Reshaping a nanobody against a bacterial YdcH family protein

The target, a bacterial YdcH family protein: MDMSAADPVRDELLKNNQEFRELVHQHEEHEKRLSELQHLSFPSDEEQLEETALKRQKLAIKDEIYAMMHHAQAGH

The starting nanobody: QLQLVESGGGLVQAGGSMRLSCAASGTFSILYMGWHRQAPGKQRELVAKILVTTTDYDDSVKGRFTISRDNTKNTVYLQMNSLKVEDTAVYYCAAEPIGRPLAAYWGQGTQVTVSS

This is the structural model for those sequences.
């Protein structure tokens, strides 16, 4: 899917689906925190574990966002 | 602090059905909820997990068990149909909070016993 185009399915889900809005918000928060962690020159063991966990969660959240969009596109 | 309270276990005859419930309370947003089980002498293993729409099931329960989630109540359910003696185990609710490194939270477990 070309993410540079407007997507009316995404816009409809953002308007009408609280669970979808929360996932998008959490994806954005994960991106922000990962950026902070990636600026560290000498991250602690705890910060390295946090980065690994956030990357895994970000991927899971992204995949769920697309799954919800595909369900909505299928007209069900 | 995230606390998980399971309910619904007990004794059931083979071929029967049972529904487990698990309510989560606490201050964390939750990414995954799900169920694991531990049979006597075995390691704890995943049964089913769910985000909003995406589910994942162990092959041994596909078609017989259904996981569902009510995010307004932070509650997960496991509908278990066509139960077999092999499904006998302690069933544990699990939740993965958002933003916690490698953390999972567990309920105390509920015994499910399937008699022939």
């Amino acid at each position: 899917m070309d993410m540079s185009a407007a997507d009316p399915v995404r816009d409809e889900l953002l308007k009408n689906n609280q669970e979808f809005r929360e996932l998008v918000h959490q994806h954005e928060e994960h991106e922000k925190r990962l950026s902070e962690l990636q600026h560290l020159s000498f991250p602690s063991d705890e910060e390295q574990l946090e980065e690994t966990a956030l990357k895994r969660q970000k991927l899971a959240i992204k995949d769920e966002i697309y799954a919800m969009m595909h369900h909505a596109q299928a007209g069900h | 602090q995230l606390q998980l309270v399971e309910s619904g276990g007990g004794l059931v005859q083979a071929g029967g059905s049972m529904r487990l419930s698990c309510a989560a309370s606490g201050t964390f947003s939750i990414l995954y909820m799900g169920w694991h089980r531990q049979a006597p002498g075995k390691q704890r293993e995943l049964v089913a997990k769910i985000l909003v729409t995406t589910t994942d099931y162990d092959d041994s329960v596909k078609g017989r068990f259904t996981i569902s989630r009510d995010n307004t109540k932070n509650t997960v359910y496991l509908q278990m149909n066509s139960l077999k003696v092999e499904d006998t185990a302690v069933y544990y609710c699990a939740a993965e909070p958002i933003g916690r490194p490698l953390a999972a939270y567990w309920g105390q477990g509920t015994q499910v016993t399937v008699s022939s």

The site is a helical surface of the target. The nanobody's CDR2 loop hydrogen-bonds to target Glu64, CDR1 rests against target Gln57, Ala60 and Ile61, and CDR3 makes polar contacts with target Arg56 and Gln57. Residues are numbered sequentially along each chain, not by an antibody scheme.

All structures and changes in binding here are computed, not measured. Each step makes one or more swaps in the template, meaning the best design so far. Swapped residues always belong to the nanobody, and the partners they touch belong to the target.

We begin with isoleucine 98 to leucine in CDR3, where the isoleucine lies against Gln26. Predicted affinity rises, and the variant becomes the template. Leu98 keeps Gln26 and adds Glu22, Leu23 and Ile61, while the nanobody's Pro101 gains a backbone hydrogen bond to Arg56 and its Leu102 meets Ala53. Leucine branches farther from the backbone than isoleucine, which probably helps it reach this partly hydrophobic patch.

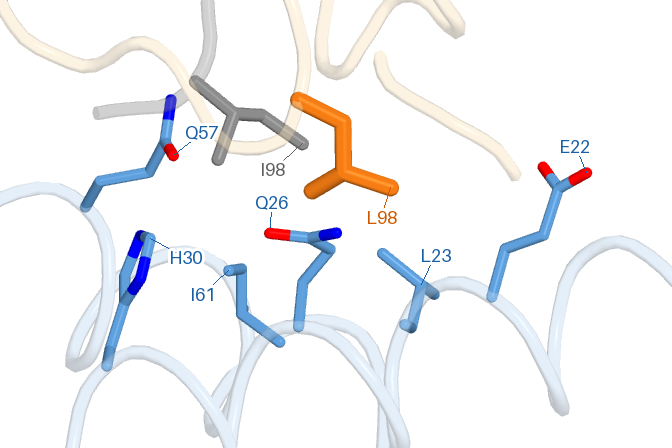
Isoleucine 98 to leucine near target Glu22, Leu23, Gln26 and Ile61, with the old side chain gray, the new one orange and target residues blue. In every panel, a dashed line is a polar contact in that particular model; the text follows the consensus of the predictions, so the two can differ.

The next step pairs threonine 53 to serine in CDR2 with arginine 100 to asparagine in CDR3. Thr53 hydrogen-bonds to Glu64 through backbone and side chain, while Arg100 only grazes Gln57. Engagement is predicted to be impaired, so the template stays. The new residues make the same contacts as the old, leaving the loss unexplained.

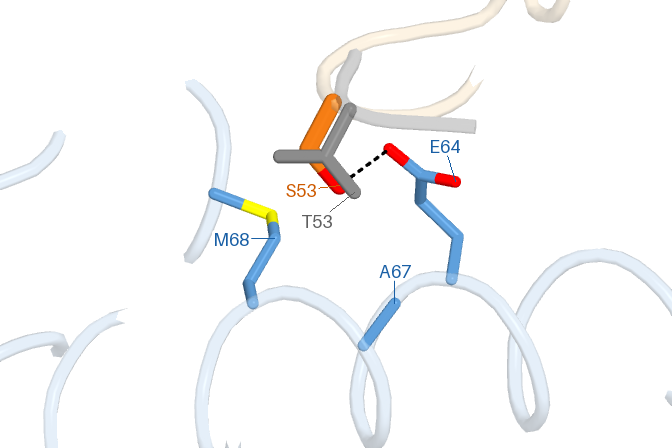
Threonine 53 to serine, with target Glu64, Ala67 and Met68.

Leucine 102 to tryptophan enlarges a CDR3 residue that touches Glu50 and Ala53. In the model, the variant performs much like the template and is not kept. Trp102 adds Leu54, Gln57 and a backbone hydrogen bond to Arg56, but the nanobody's Leu98 loses Glu22 and Leu23. Gains in one part of the loop may cancel losses in another.

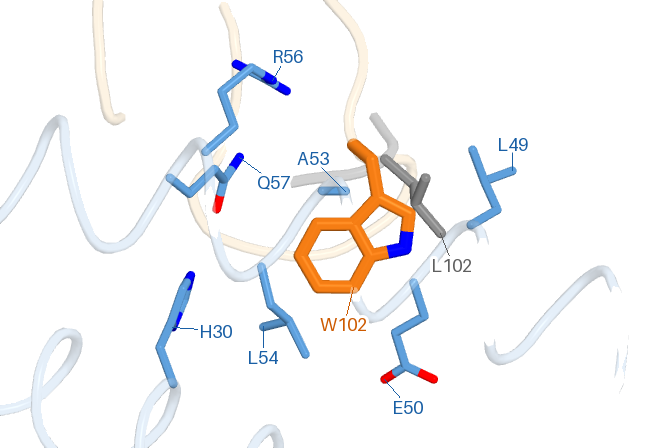
Leucine 102 to tryptophan, with target Glu50, Ala53, Leu54, Arg56 and Gln57.

Serine 29 to valine and leucine 31 to methionine in CDR1 come together with leucine 51 to arginine in CDR2. Ser29 brushes Glu22, Leu31 sits against Gln57, and Leu51 against Glu64. The swaps are predicted to impair binding severely and are dropped. No reliable placement on the target emerges, so there are no contacts to show which swap is responsible.

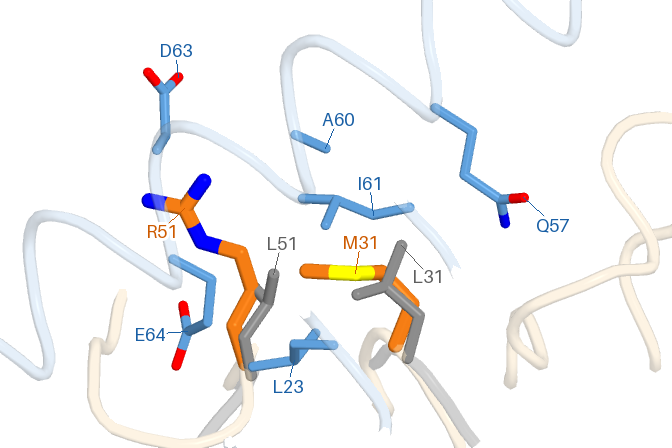
Leucine 31 to methionine and leucine 51 to arginine, with target Gln57, Ala60, Ile61 and Glu64.

Threonine 53 to lysine and threonine 54 to tyrosine change neighboring CDR2 residues that both hydrogen-bond to Glu64. The variant is computed to bind far worse, and the template stands. The model cannot settle on a bound arrangement. Plausibly, these much larger side chains do not fit where small hydroxyl-bearing ones surround the glutamate.

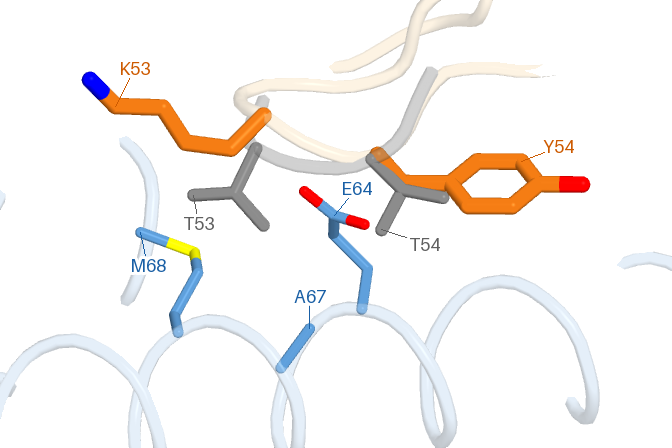
Threonine 53 to lysine and threonine 54 to tyrosine, laid onto the template's pose beside target Glu64, Ala67 and Met68.

Next, threonine 54 to serine accompanies alanine 104 to tyrosine. Thr54 hydrogen-bonds to Glu64, and Ala104 in CDR3 has no consistent partner. Predicted affinity rises, and both swaps enter the template. Ser54 holds Glu64 through its backbone as well as its hydroxyl, and the nanobody's Thr53 trades its side-chain bond to Glu64 for packing against Ala67 and Met68. Tyr104 makes no stable contact in this model. A closer fit of CDR2 is a reasonable guess, though this step cannot separate the swaps.

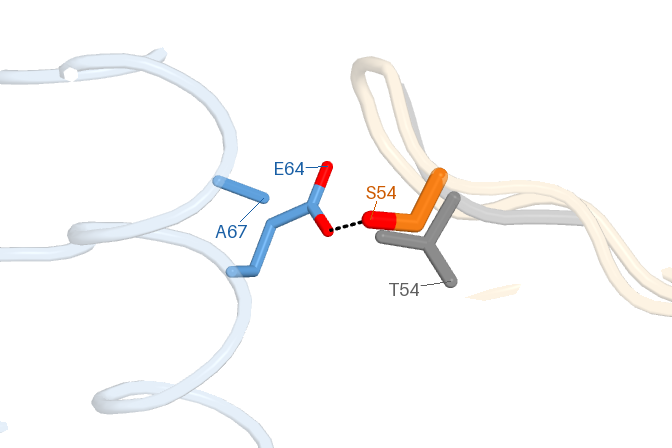
Threonine 54 to serine, with target Glu64 and Ala67.

Serine 29 to arginine, tyrosine 32 to tryptophan and arginine 100 to proline alter CDR1 and CDR3. Ser29 and Arg100 only skim Glu22 and Gln57 respectively, and Tyr32 has no steady contact in this template. Engagement is expected to be enhanced, and all three carry forward. Arg29 forms a salt bridge with Glu22, Trp32 finds no lasting partner, and Pro100 grazes Gln26. The nanobody's Leu31 gains Ile61 and its Leu102 gains Leu54, while its Pro101 loses its hold on Ala53, Leu54 and Arg56. The charge pair or a stiffer CDR3 could help, but the credit belongs to the set.

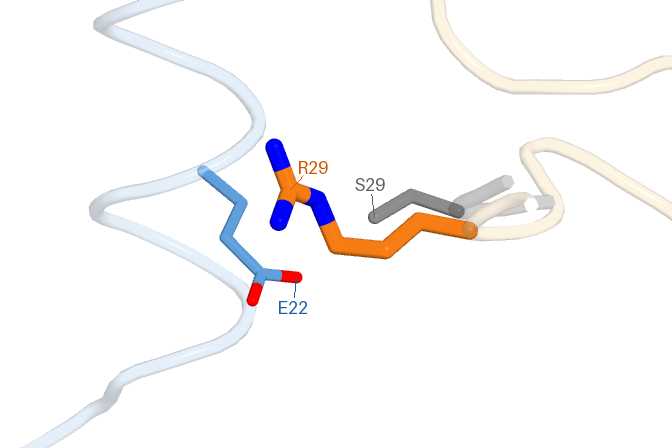
Serine 29 to arginine, with target Glu22.

Leucine 98 to isoleucine restores the starting residue where leucine touches Glu22, Leu23, Gln26 and Ile61. The variant underperforms the template in the prediction, so leucine stays. Ile98 retains only Gln26, and the nanobody's Leu31 loses Ile61. Since these side chains are isomers, shape is the likely cause.

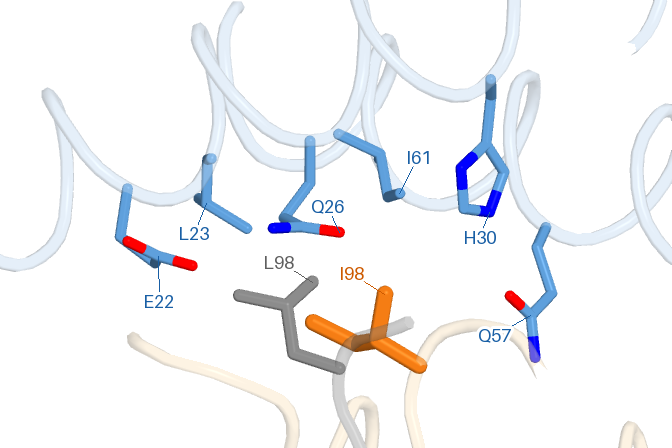
Leucine 98 to isoleucine, with target Glu22, Leu23, Gln26 and Ile61.

Another step combines threonine 53 to alanine, leucine 98 to isoleucine and glycine 99 to serine. Thr53 contacts Glu64, Ala67 and Met68, Leu98 fills the patch around Leu23, and Gly99 makes a backbone hydrogen bond to Gln57. Together they greatly weaken predicted binding and are discarded. Ala53 keeps just the backbone bond to Glu64, Ile98 reaches only Gln26, and Ser99 lets go of Gln57. Losses in both loops probably add up.

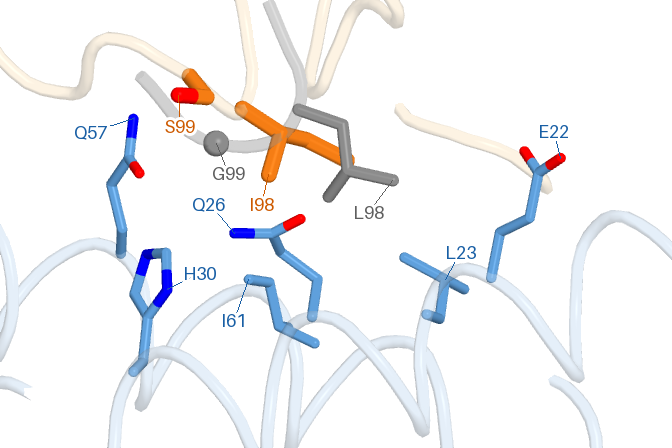
Leucine 98 to isoleucine and glycine 99 to serine, with target Leu23, Gln26, Gln57 and Ile61.

Glutamate 96 to glycine and tyrosine 104 to phenylalanine both lie in CDR3. Glu96 forms a salt bridge with Arg56 and a hydrogen bond with Gln57, and in the current template Tyr104 leans on Arg56 and hydrogen-bonds to it. The modelled variant binds far worse and is set aside. It has no trustworthy pose, but removing both the carboxylate and the hydroxyl presumably deprives Arg56 of its polar partners. Glycine may also loosen the loop.

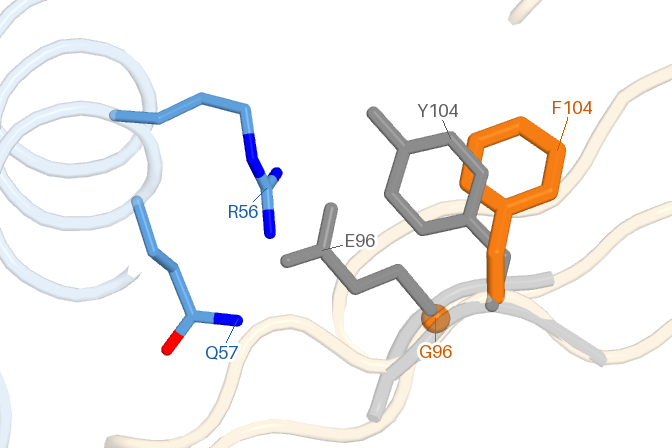
Glutamate 96 to glycine and tyrosine 104 to phenylalanine, laid onto the template's pose beside target Arg56 and Gln57.

Leucine 98 to isoleucine now comes with leucine 102 to proline. Leu98 occupies its patch around Leu23, and Leu102 covers Ala53, Leu54 and Gln57. Predicted affinity falls sharply, leaving the template unchanged. Ile98 keeps only Gln26, Pro102 keeps only Ala53, and the nanobody's Tyr104 separates from Arg56. The drop exceeds that for isoleucine alone, suggesting that the short, rigid proline adds a cost.

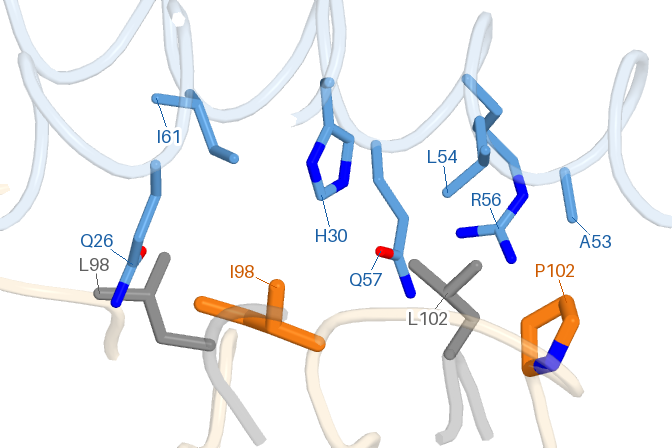
Leucine 98 to isoleucine and leucine 102 to proline, with target Gln26, Ala53, Leu54, Gln57 and Ile61.

Arginine 29 to lysine changes the CDR1 residue that packs against Glu22 and pairs with its charge. Engagement is predicted to be roughly preserved, and the template keeps arginine. Lys29 reproduces both the packing and the salt bridge, so either long, positive side chain seems to serve.

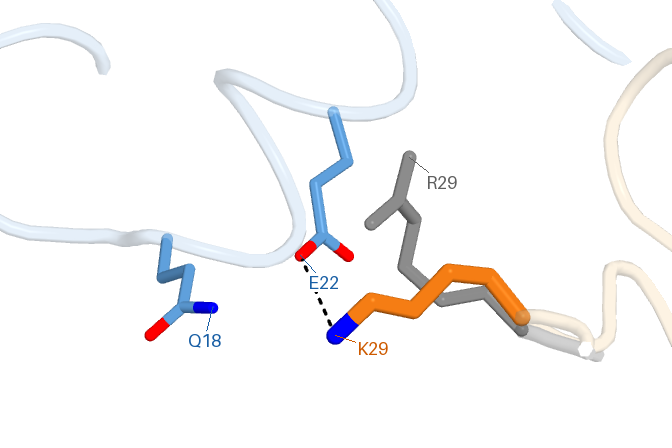
Arginine 29 to lysine, with target Gln18 and Glu22.

Glycine 99 to methionine adds a side chain where CDR3 makes a backbone hydrogen bond to Gln57. The variant is computed to fall far short of the template and is rejected. Met99 has no steady contact, the nanobody's Leu98 loses Glu22 and Leu23, and its Leu31 loses Ile61. Glycine probably permits a close approach or backbone turn that a side chain disrupts, which also fits the bond lost with Ser99.

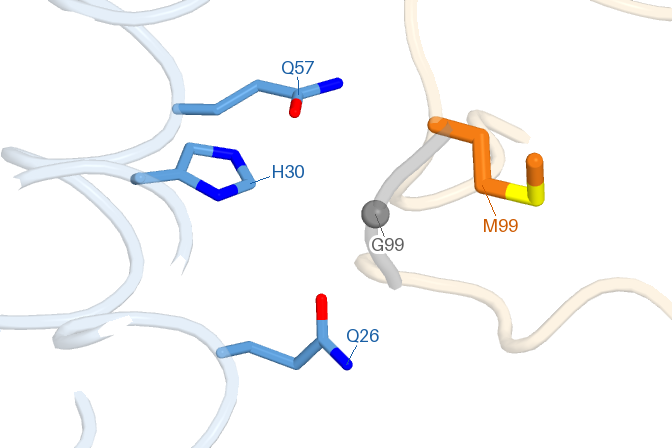
Glycine 99 to methionine, with target Gln26, His30 and Gln57.

Leucine 51 to arginine, this time alone, replaces a CDR2 residue resting on Glu64. The swap strongly impairs modelled binding and is not adopted. Despite its opposite charge, Arg51 hardly reaches Glu64, and the nanobody's Ser54 loses its hydrogen bonds to that glutamate. A new salt bridge from its Arg29 to Glu19 does not compensate. The long arginine likely disturbs the loop's fit around Glu64.

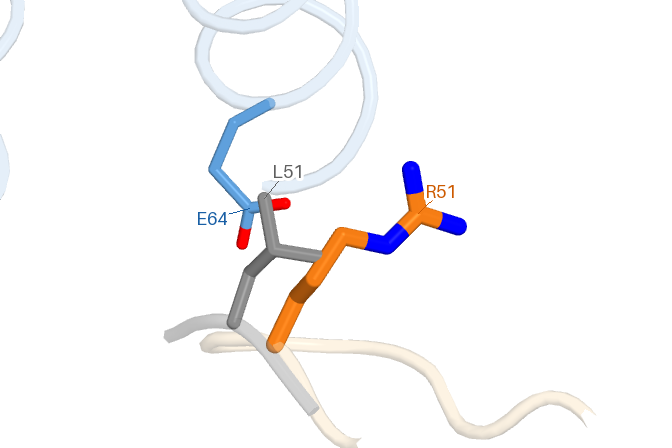
Leucine 51 to arginine, with target Glu64.

Arginine 29 to lysine is next joined by proline 97 to tyrosine and leucine 98 to phenylalanine. Arg29 pairs with Glu22, Pro97 has a backbone hydrogen bond to Gln57, and Leu98 touches Glu22, Leu23, Gln26 and Ile61. The predicted interface is far weaker, so none is kept. Lys29 touches Glu22 without a salt bridge, Tyr97 retains the backbone bond, and Phe98 exchanges Glu22 and Leu23 for His30. Because lysine alone is tolerated, one or both aromatic rings are the likely trouble.

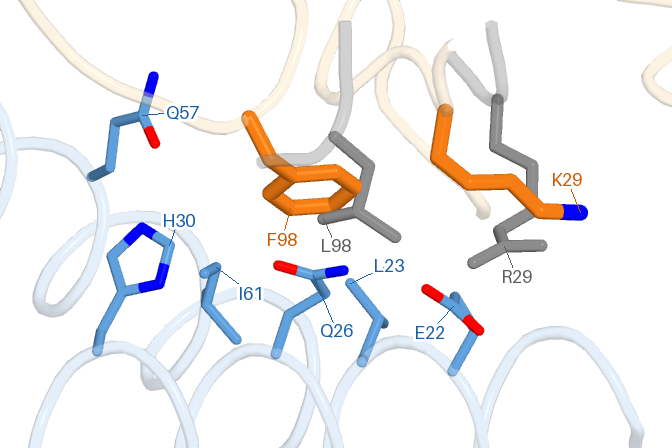
Leucine 98 to phenylalanine and arginine 29 to lysine, with target Glu22, Leu23, Gln26, His30 and Ile61.

Serine 54 to threonine adds a methyl group to a residue whose backbone and hydroxyl both bond to Glu64. Computed affinity falls, and serine stays. Thr54 makes the same bonds, so the contacts do not explain the difference, although the single swap does show a predicted preference for serine.

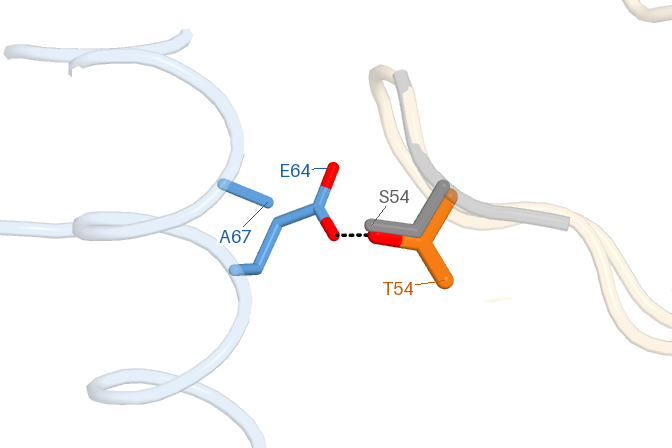
Serine 54 to threonine, with target Glu64 and Ala67.

Arginine 29 to serine, serine 54 to threonine and leucine 98 to isoleucine restore a starting residue in each CDR. The template's residues hold Glu22, Glu64 and the patch around Leu23, respectively. Engagement is expected to be greatly impaired, and the template is retained. The nanobody adopts a different pose, with Ser29 at Asp7 and Met69, Thr54 at Glu28, and Ile98 against Ile65, Tyr66 and Met69. Together, the swaps may weaken the original fit enough that the model no longer favors it.

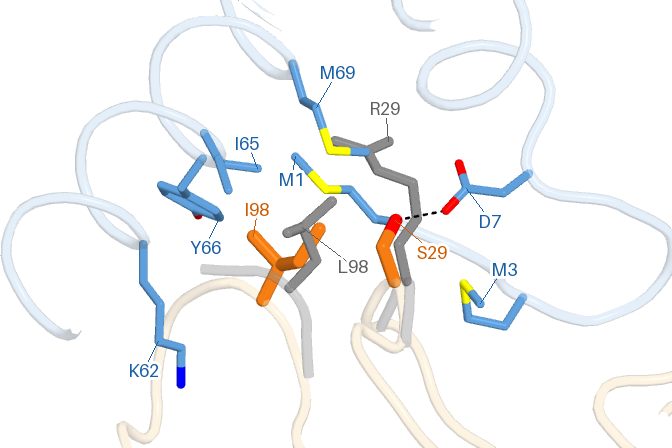
Leucine 98 to isoleucine and arginine 29 to serine, with the template laid onto the new pose near target Asp7, Ile65, Tyr66 and Met69.

The best design overall is the template formed in the seventh step: QLQLVESGGGLVQAGGSMRLSCAASGTFRILWMGWHRQAPGKQRELVAKILVTSTDYDDSVKGRFTISRDNTKNTVYLQMNSLKVEDTAVYYCAAEPLGPPLAYYWGQGTQVTVSS

It differs from the start by Arg29, Trp32, Ser54, Leu98, Pro100 and Tyr104. It is predicted to bind far better than the starting nanobody, and its interface is modelled with confidence.

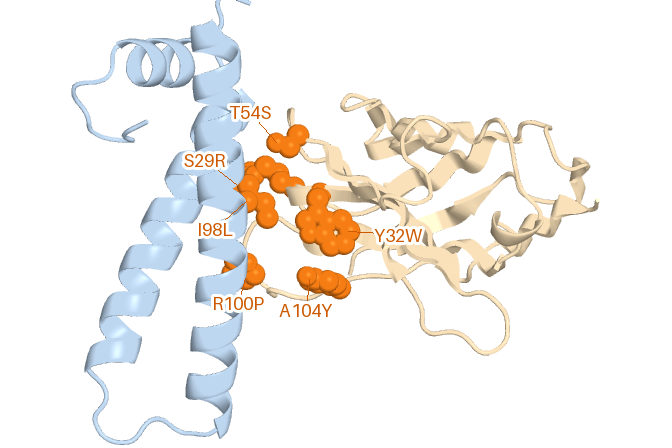
The whole final complex, with the target pale blue, the nanobody pale orange and the side chains that differ from the start as orange spheres.

Around target Glu64, the predictions favor a compact, uncharged CDR2: leucine at 51, valine at 52, threonine at 53 and serine at 54, holding the glutamate through packing and hydrogen bonds. In CDR3, they favor leucine at 98 to reach target Leu23 and Ile61, and glycine at 99 to keep the backbone bonded to target Gln57. The nanobody's Glu96 and Tyr104, changed only as a pair, supply polar partners for target Arg56. Position 102 accepts a sizeable hydrophobic residue, leucine or tryptophan, and position 29 accepts arginine or lysine opposite target Glu22.

The predictions argue most directly against arginine at 51 and methionine at 99, and less strongly against the beta-branched threonine at 54 and isoleucine at 98. Bulky residues at 53 and 54, aromatics at 97 and 98, and proline at 102 also fare poorly, though only tested in combinations. On this surface, the modelled interface rewards side chains that let the loop backbones stay seated against target Glu64 and Gln57.